Designing a minibinder for Branchiostoma NSE1

The target is non-structural maintenance of chromosomes element 1 homolog (NSE1) from the lancelet Branchiostoma. The site is a largely helical surface with a hydrophobic centre and a polar rim.

Target sequence: MVMIIGLARKTRRGSESEDARSLQWEKYQSTVTMATAMTDAHRMFLQSIMTHGALKAREVKALYKKCCETFRRPLEHDNLGKFVNEINHHVGPFSMMIQKGVSEEDGVQYYALVNMMESDITRLASDYTETELEFFKKVLDLIVDSDTGVASSTDVLNLTDQLYEEQNRKMRKKEAEDVIRRMVRDRWLNEHQGEISLSVRGILELKPYLTDHYKEDIRQCCLCEQIALKGQLCQSDTCEAKMHYFCANRYFRDKDQPRCPRCKAEWDHMVISQGANGHSQTEETPASQTQGRKRKVPSRH

Starting minibinder, 72 residues: MDEDEEEWFEEIFEFALNKLLSEEEQEEIFSNERYLDPFMDLFFPSDTSDEERRRLRRILRRALRRIRRRRR

Folding the sequences together gives this model.
Amino acid sequence: MVMIIGLARKTRRGSESEDARSLQWEKYQSTVTMATAMTDAHRMFLQSIMTHGALKAREVKALYKKCCETFRRPLEHDNLGKFVNEINHHVGPFSMMIQKGVSEEDGVQYYALVNMMESDITRLASDYTETELEFFKKVLDLIVDSDTGVASSTDVLNLTDQLYEEQNRKMRKKEAEDVIRRMVRDRWLNEHQGEISLSVRGILELKPYLTDHYKEDIRQCCLCEQIALKGQLCQSDTCEAKMHYFCANRYFRDKDQPRCPRCKAEWDHMVISQGANGHSQTEETPASQTQGRKRKVPSRH
Amino acid sequence: MDEDEEEWFEEIFEFALNKLLSEEEQEEIFSNERYLDPFMDLFFPSDTSDEERRRLRRILRRALRRIRRRRR
Repeated sequence: MVMIIGLARKTRRGSESEDARSLQWEKYQSTVTMATAMTDAHRMFLQSIMTHGALKAREVKALYKKCCETFRRPLEHDNLGKFVNEINHHVGPFSMMIQKGVSEEDGVQYYALVNMMESDITRLASDYTETELEFFKKVLDLIVDSDTGVASSTDVLNLTDQLYEEQNRKMRKKEAEDVIRRMVRDRWLNEHQGEISLSVRGILELKPYLTDHYKEDIRQCCLCEQIALKGQLCQSDTCEAKMHYFCANRYFRDKDQPRCPRCKAEWDHMVISQGANGHSQTEETPASQTQGRKRKVPSRH
Repeated sequence: MDEDEEEWFEEIFEFALNKLLSEEEQEEIFSNERYLDPFMDLFFPSDTSDEERRRLRRILRRALRRIRRRRR
């Protein structure tokens, strides 16, 4: 992934790494020489996705069509994937990749240009102090440990007490509010009615950190195989299957008797009707079992 | 290349430097022309002249200075 940059550093450090670095550099040069050259259609697409951040799949398809029309590249119905792969071949040496992910907020697929290096948290160090990054790690702990994939803003601000007690790092609650505001602005976090969650950008760019640090505490949707911080758990005590709400809704729409795809246990107490989301109530057992947050759509920018 | 295009490339470079590349990766790219030219080739139109390439290098360095000034 980080071939050019890694090769340069290892060459400067010592001789015993030079054979591996020279081989990687030779592979990169051979790959660039043999690969389809990056065209202006690819450059327009790359630059547009950079400046827009994460784009919905529909928007990506429209952008692809626009780039092809602008530079007279023939359109083929199923060639977006090939086009993106061509770009990824050229940006890969710089640790960049256009990746797909699902937003847990609306169930829509997104594309984002991401950095794929393992230490994505340390990458944020260009925008955030070491104390702010340690605070963010505690926010992630709170989100991952929750059953709902969200944390209240009050609980998030109270993490400053733990940060001080556990690490001797001082952060006032007003400073924590500012960090959260900046992380929402920078699209690392979502805030909705006082609840904080990890954004689609956060899930995509932090995937190596999340899987390595949380291991089995992070579950993947058993239908789409992407990380699922929100969703529905199988009701069998011995099954660990989890599904995004939107994935479950699509999967069970045509089925007479909803059953867990892994253990075949009955999948009941779930809202399968259209429009259900992470804040939906169970149709048969309102309020007394699981209390969702009050559903009001706030106006947010 | 006109001033609107130069401003666009400055925005693209600032985004890449701020959001996609670490300080370490930035240092590697800027210290070695074997990596700088391929990086810039991701963004430059195919008909970019040598003079335009020199201007784009200056724009990229300006974006880096602005980002380093903001870090403290």

Binder helices 1 and 3 cover target L46, M50, V91, F94, M96 and L113, while the loop after helix 3 reaches target D40 and R43. All structures and binding effects here are predictions rather than measurements, and they may be mistaken. Changes always name binder residues, and the partners they touch belong to the target.

Trial 1 makes I29V in helix 2, where isoleucine rests against target I5. Predicted affinity is reduced, and the variant cannot be placed reliably. The missing methyl group may have supplied useful packing.

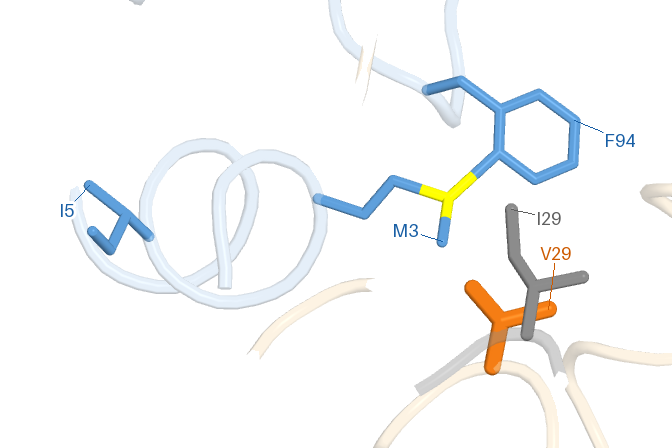
I29V near target I5 and F94, with the old side chain gray, the new one orange and target residues blue. Dashes in these pictures mark polar contacts in a single prediction; only those that persist from model to model count as bonds in the text.

Trial 2 makes L20F/F43I/F44N. L20, in helix 1, touches M50, M96, L113 and V114; F43, in helix 3, touches L46, Q47 and M50; and the loop backbone at F44 hydrogen-bonds to R43. The variant's computed affinity comes out far behind the running best. No dependable pose emerges to show which change matters.

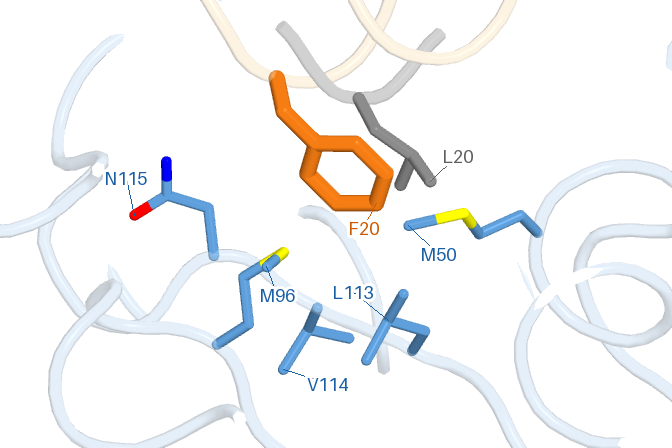
L20F among target M50, M96 and L113.

Trial 3 makes E28Y/P38D/L42M. E28, in helix 2, meets I5 and A8. In helix 3, P38 grazes Y28 and F94, and L42 nestles against H90, V91 and F94. The predicted binding outlook is strongly negative, with no clear pose. A charge near aromatic rings or a more flexible side chain at 42 could each be costly.

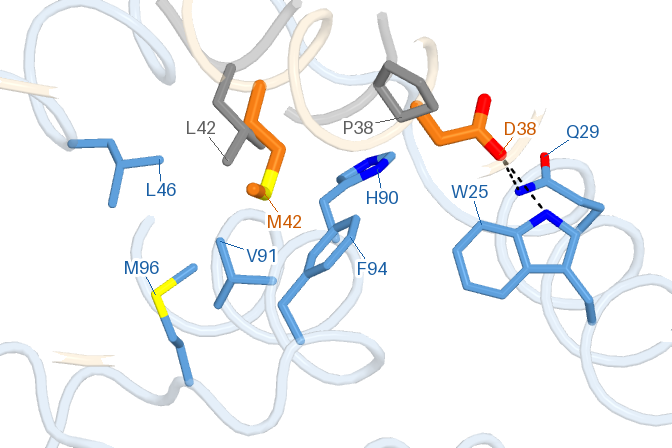
L42M and P38D near target H90, V91 and F94.

Trial 4 makes I12W/L20Q/F39Y. I12, in helix 1, lies against Q47 and M50, L20 occupies the patch around M96, and F39, in helix 3, touches F94. The binder is expected to end up binding far worse. Its placement is uncertain, but all three changes add bulk or polarity, which hydrophobic packing may tolerate poorly.

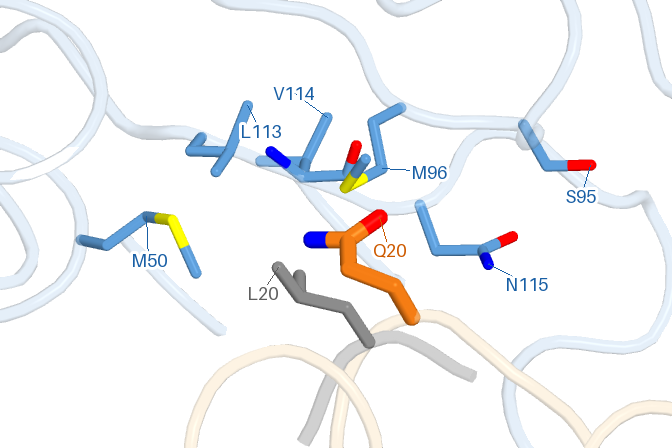
L20Q laid onto the earlier pose, beside target M50, M96 and L113.

Trial 5 makes E25T in helix 2, where glutamate touches I5 and hydrogen-bonds to S95. Predicted affinity is about unchanged, so the change is not kept. In a shifted pose, T25 meets F94 and binder L21 meets M96, perhaps offsetting the lost contacts.

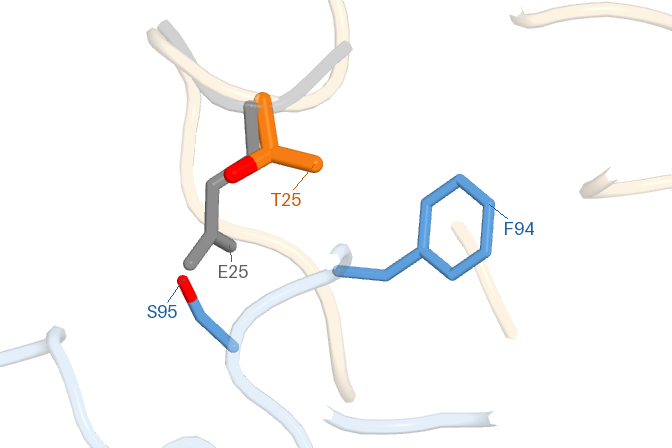
E25T beside target F94 and S95, with the old binder laid onto the new pose.

Trial 6 makes E24D/L42Y/F44M. E24, in helix 2, touches R9, L42 sits against H90, V91 and F94, and F44 holds R43 through its backbone. Modelled affinity falls far behind the running best, without a trustworthy pose. Tyrosine may be too large for the leucine's niche, though its effect is not isolated.

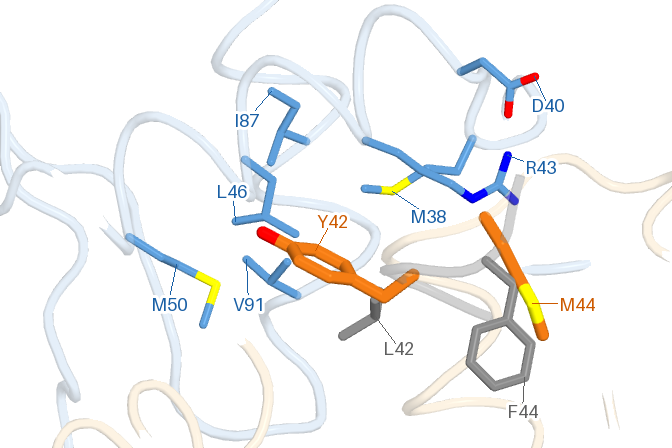
L42Y and F44M laid onto the earlier pose, near target R43, L46 and V91.

Trial 7 makes W8F/E25K/L42N. W8, in helix 1, hydrogen-bonds to Q47, E25 does so to S95, and L42 lies beside V91. The computed outlook for binding is strongly negative, and the new contacts are unresolved. Losing tryptophan's donor, reversing a charge and burying an amide are all plausible costs.

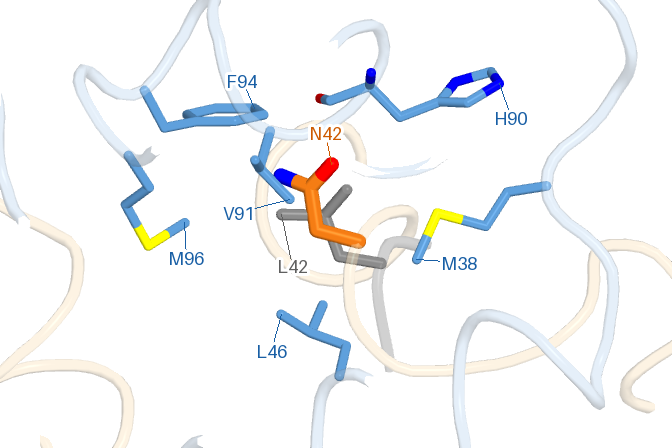
L42N laid onto the earlier pose, near target H90, V91 and F94.

Trial 8 makes P38Q, replacing the proline that skims Y28 and F94. The binder is predicted to bind better, and this variant replaces the start as the running best. The pose shifts, yet Q38 only brushes F94, so contacts do not explain the gain. Removing proline, which lacks a backbone NH, may steady helix 3.

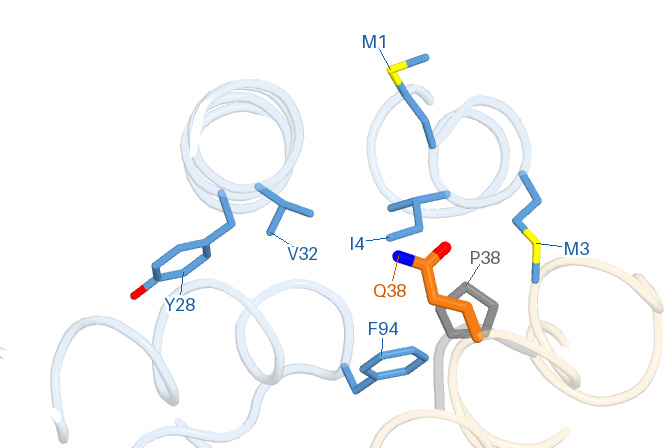
P38Q near target Y28 and F94.

Trial 9 makes L20F/L21Y/L42Y. L20 covers the M96 patch, L21 in the adjoining loop now touches F94, and L42 meets H90, V91 and F94. Predicted affinity is greatly reduced, and no reliable pose is found. Three added rings may overcrowd the interface.

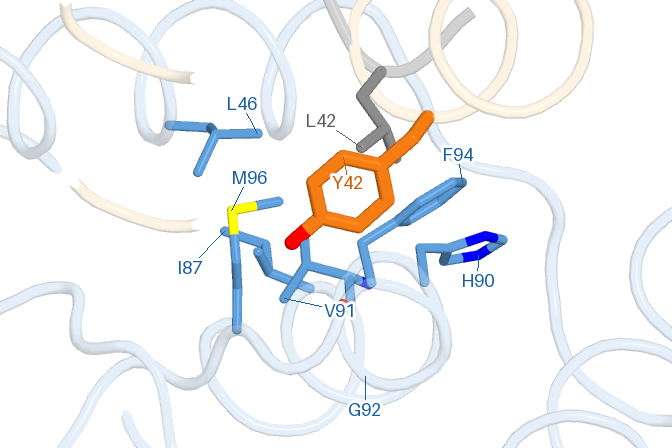
L42Y laid onto the earlier pose, among target H90, V91 and F94.

Trial 10 makes R34M/Q38E/P45N. R34, in helix 3, has no steady partner, Q38 brushes F94, and loop residue P45 grazes D40. Computed affinity comes out behind the running best. As the binder shifts, E38 meets W25, N45 meets D40 and binder Y35 meets I5. These added contacts do not account for the loss, a reminder that touching more need not help.

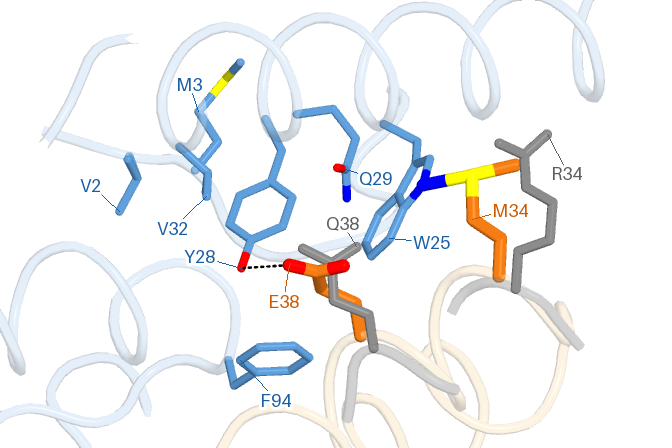
Q38E and R34M near target W25, Y28 and F94.

Trial 11 makes E14D/F15L/L20F, all in helix 1. E14 has no steady partner, F15 leans on M50, and L20 touches M50, M96, L113 and V114. The predicted binding outlook is strongly positive, and all three changes carry forward. In the adjusted pose, L15 reaches M50 and T51, while F20 covers M50, M96 and L113 and keeps a backbone hydrogen bond to N115. Binder F43 gains packing against Q47, and D14 remains unengaged. L20F also appears in two poor variants, so its company evidently matters: a smaller residue at 15 may make room for a ring at 20.

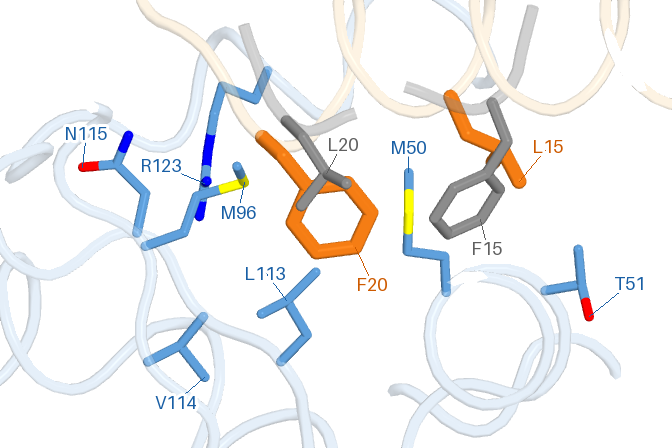
L20F and F15L beside target M50, T51, M96 and L113.

Trial 12 makes K19R/E25M/F44L. K19, in helix 1, forms a salt bridge with D127 and a backbone hydrogen bond to R123, near the like-charged R201. E25 hydrogen-bonds to S95 and N115, and the F44 backbone to R43. The binder ends up with better predicted binding and becomes the running best. R19 keeps the bridge and packs against L124, still near R201; M25 lies on F94; and L44 retains the backbone bond. The shifted pose brings binder L21 onto M96, while binder W8 loses its packing against Q47. Wider hydrophobic coverage may be the shared benefit.

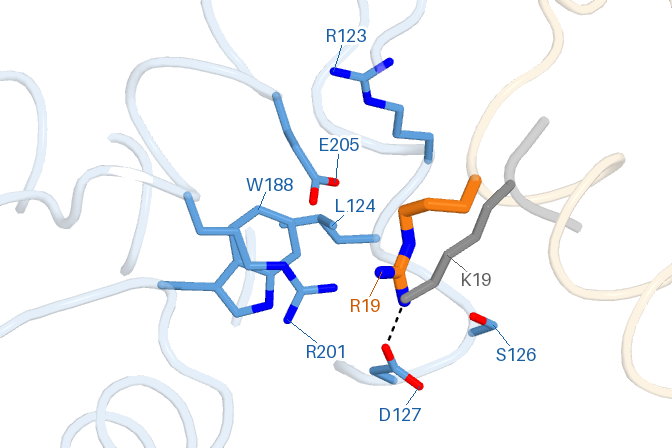
K19R near target L124, D127 and R201.

Trial 13 makes L21E, at the loop leucine resting on M96. Modelled affinity is reduced. E21 only skims N115 and E118, and the binder moves: its R19 leaves L124 and D127 for a salt bridge with E205, and its F43 loses packing against Q47. A carboxylate probably cannot replace the hydrophobic contact that helps hold the pose.

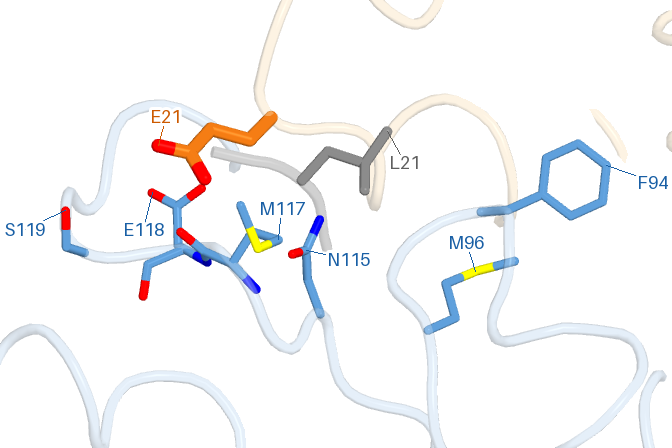
L21E near target M96, N115 and E118.

Trial 14 makes Y35M/S46A/S49T. Y35, in helix 3, grazes F94. In the following loop, S46 hydrogen-bonds to D40 through both backbone and side chain, and S49 has no steady partner. Computed affinity comes out about even, so the running best stands. M35 packs against F94, A46 keeps only the backbone bond, T49 stays free, and binder R19 loses L124. The hydroxyl at 46 seems dispensable, although gains and losses could cancel.

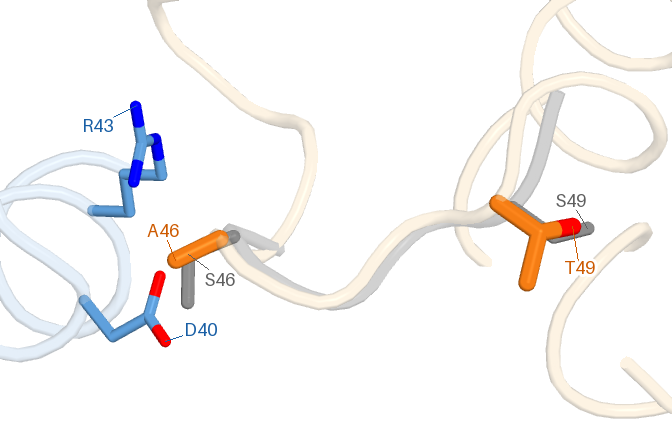
S46A and S49T with target D40 and R43.

Trial 15 makes E23V/S46A/S49T. E23, in helix 2, brushes E118, while S46 again starts bonded to D40 and S49 unengaged. The predicted outlook is neutral, and nothing carries forward. The pose shifts and binder W8 meets V2, but V23 still only brushes E118. A46 again holds D40, suggesting that the backbone bond suffices.

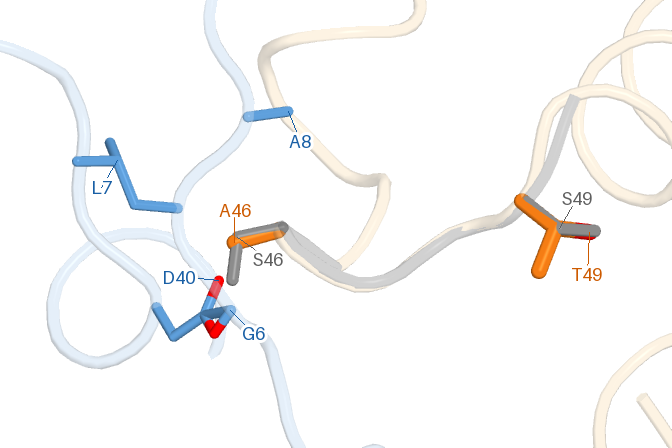
S46A and S49T with target L7 and D40, the old binder laid onto the new pose.

Trial 16 makes F20V/R34I/D37A. F20 covers M50, M96 and L113; in helix 3, R34 grazes W25 and D37 has no steady partner. The binder is expected to bind worse. V20 touches M96, L113 and V114 but misses M50, I34 meets W25, and A37 stays free. With the shift, binder R19 and F43 lose packing against L124 and Q47, respectively. Valine may be too short to span the patch, though the other changes could contribute.

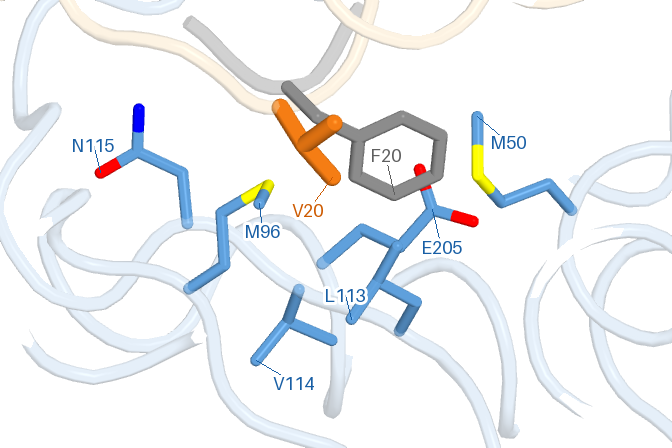
F20V among target M50, M96, L113 and V114.

The best design overall comes from trial 12 and carries E14D/F15L/K19R/L20F/E25M/P38Q/F44L. It is predicted to bind far better than the start, with a confidently modelled interface in which binder Q38 now hydrogen-bonds to target Y28.

Final sequence: MDEDEEEWFEEIFDLALNRFLSEEMQEEIFSNERYLDQFMDLFLPSDTSDEERRRLRRILRRALRRIRRRRR

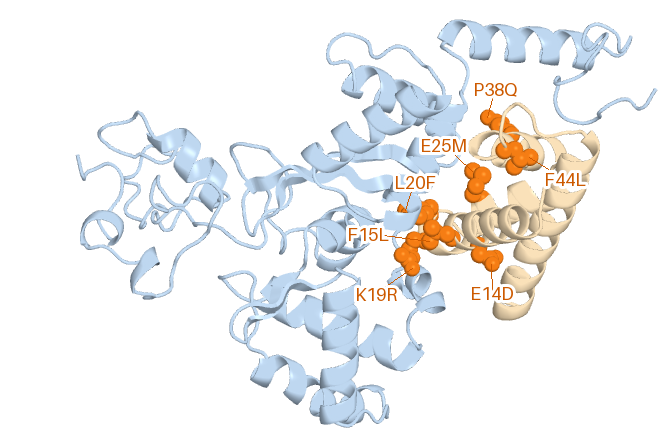
The final complex, with the target pale blue, the binder pale orange and side chains that differ from the start as orange spheres.

The predictions favor a well-fitted hydrophobic face. Binder L15 and F20 together cover the patch around target M50, supported by I12 and F43. Binder L21 rests on target M96, while M25, I29, F39 and L42 surround target F94. At the rim, the favored design keeps a positive residue at 19 facing target D127, tryptophan at 8 bonding to target Q47, and glutamine rather than proline at 38. Positions 44 and 46 hold target R43 and D40 through the backbone and appear to allow some side-chain variety.

The predictions disfavor a negative charge at 21 and trimming I29 to valine. They also caution against a short or polar residue at 20 and against replacing L42, since every variant that alters this leucine fares far worse, though both cautions rest on combined changes.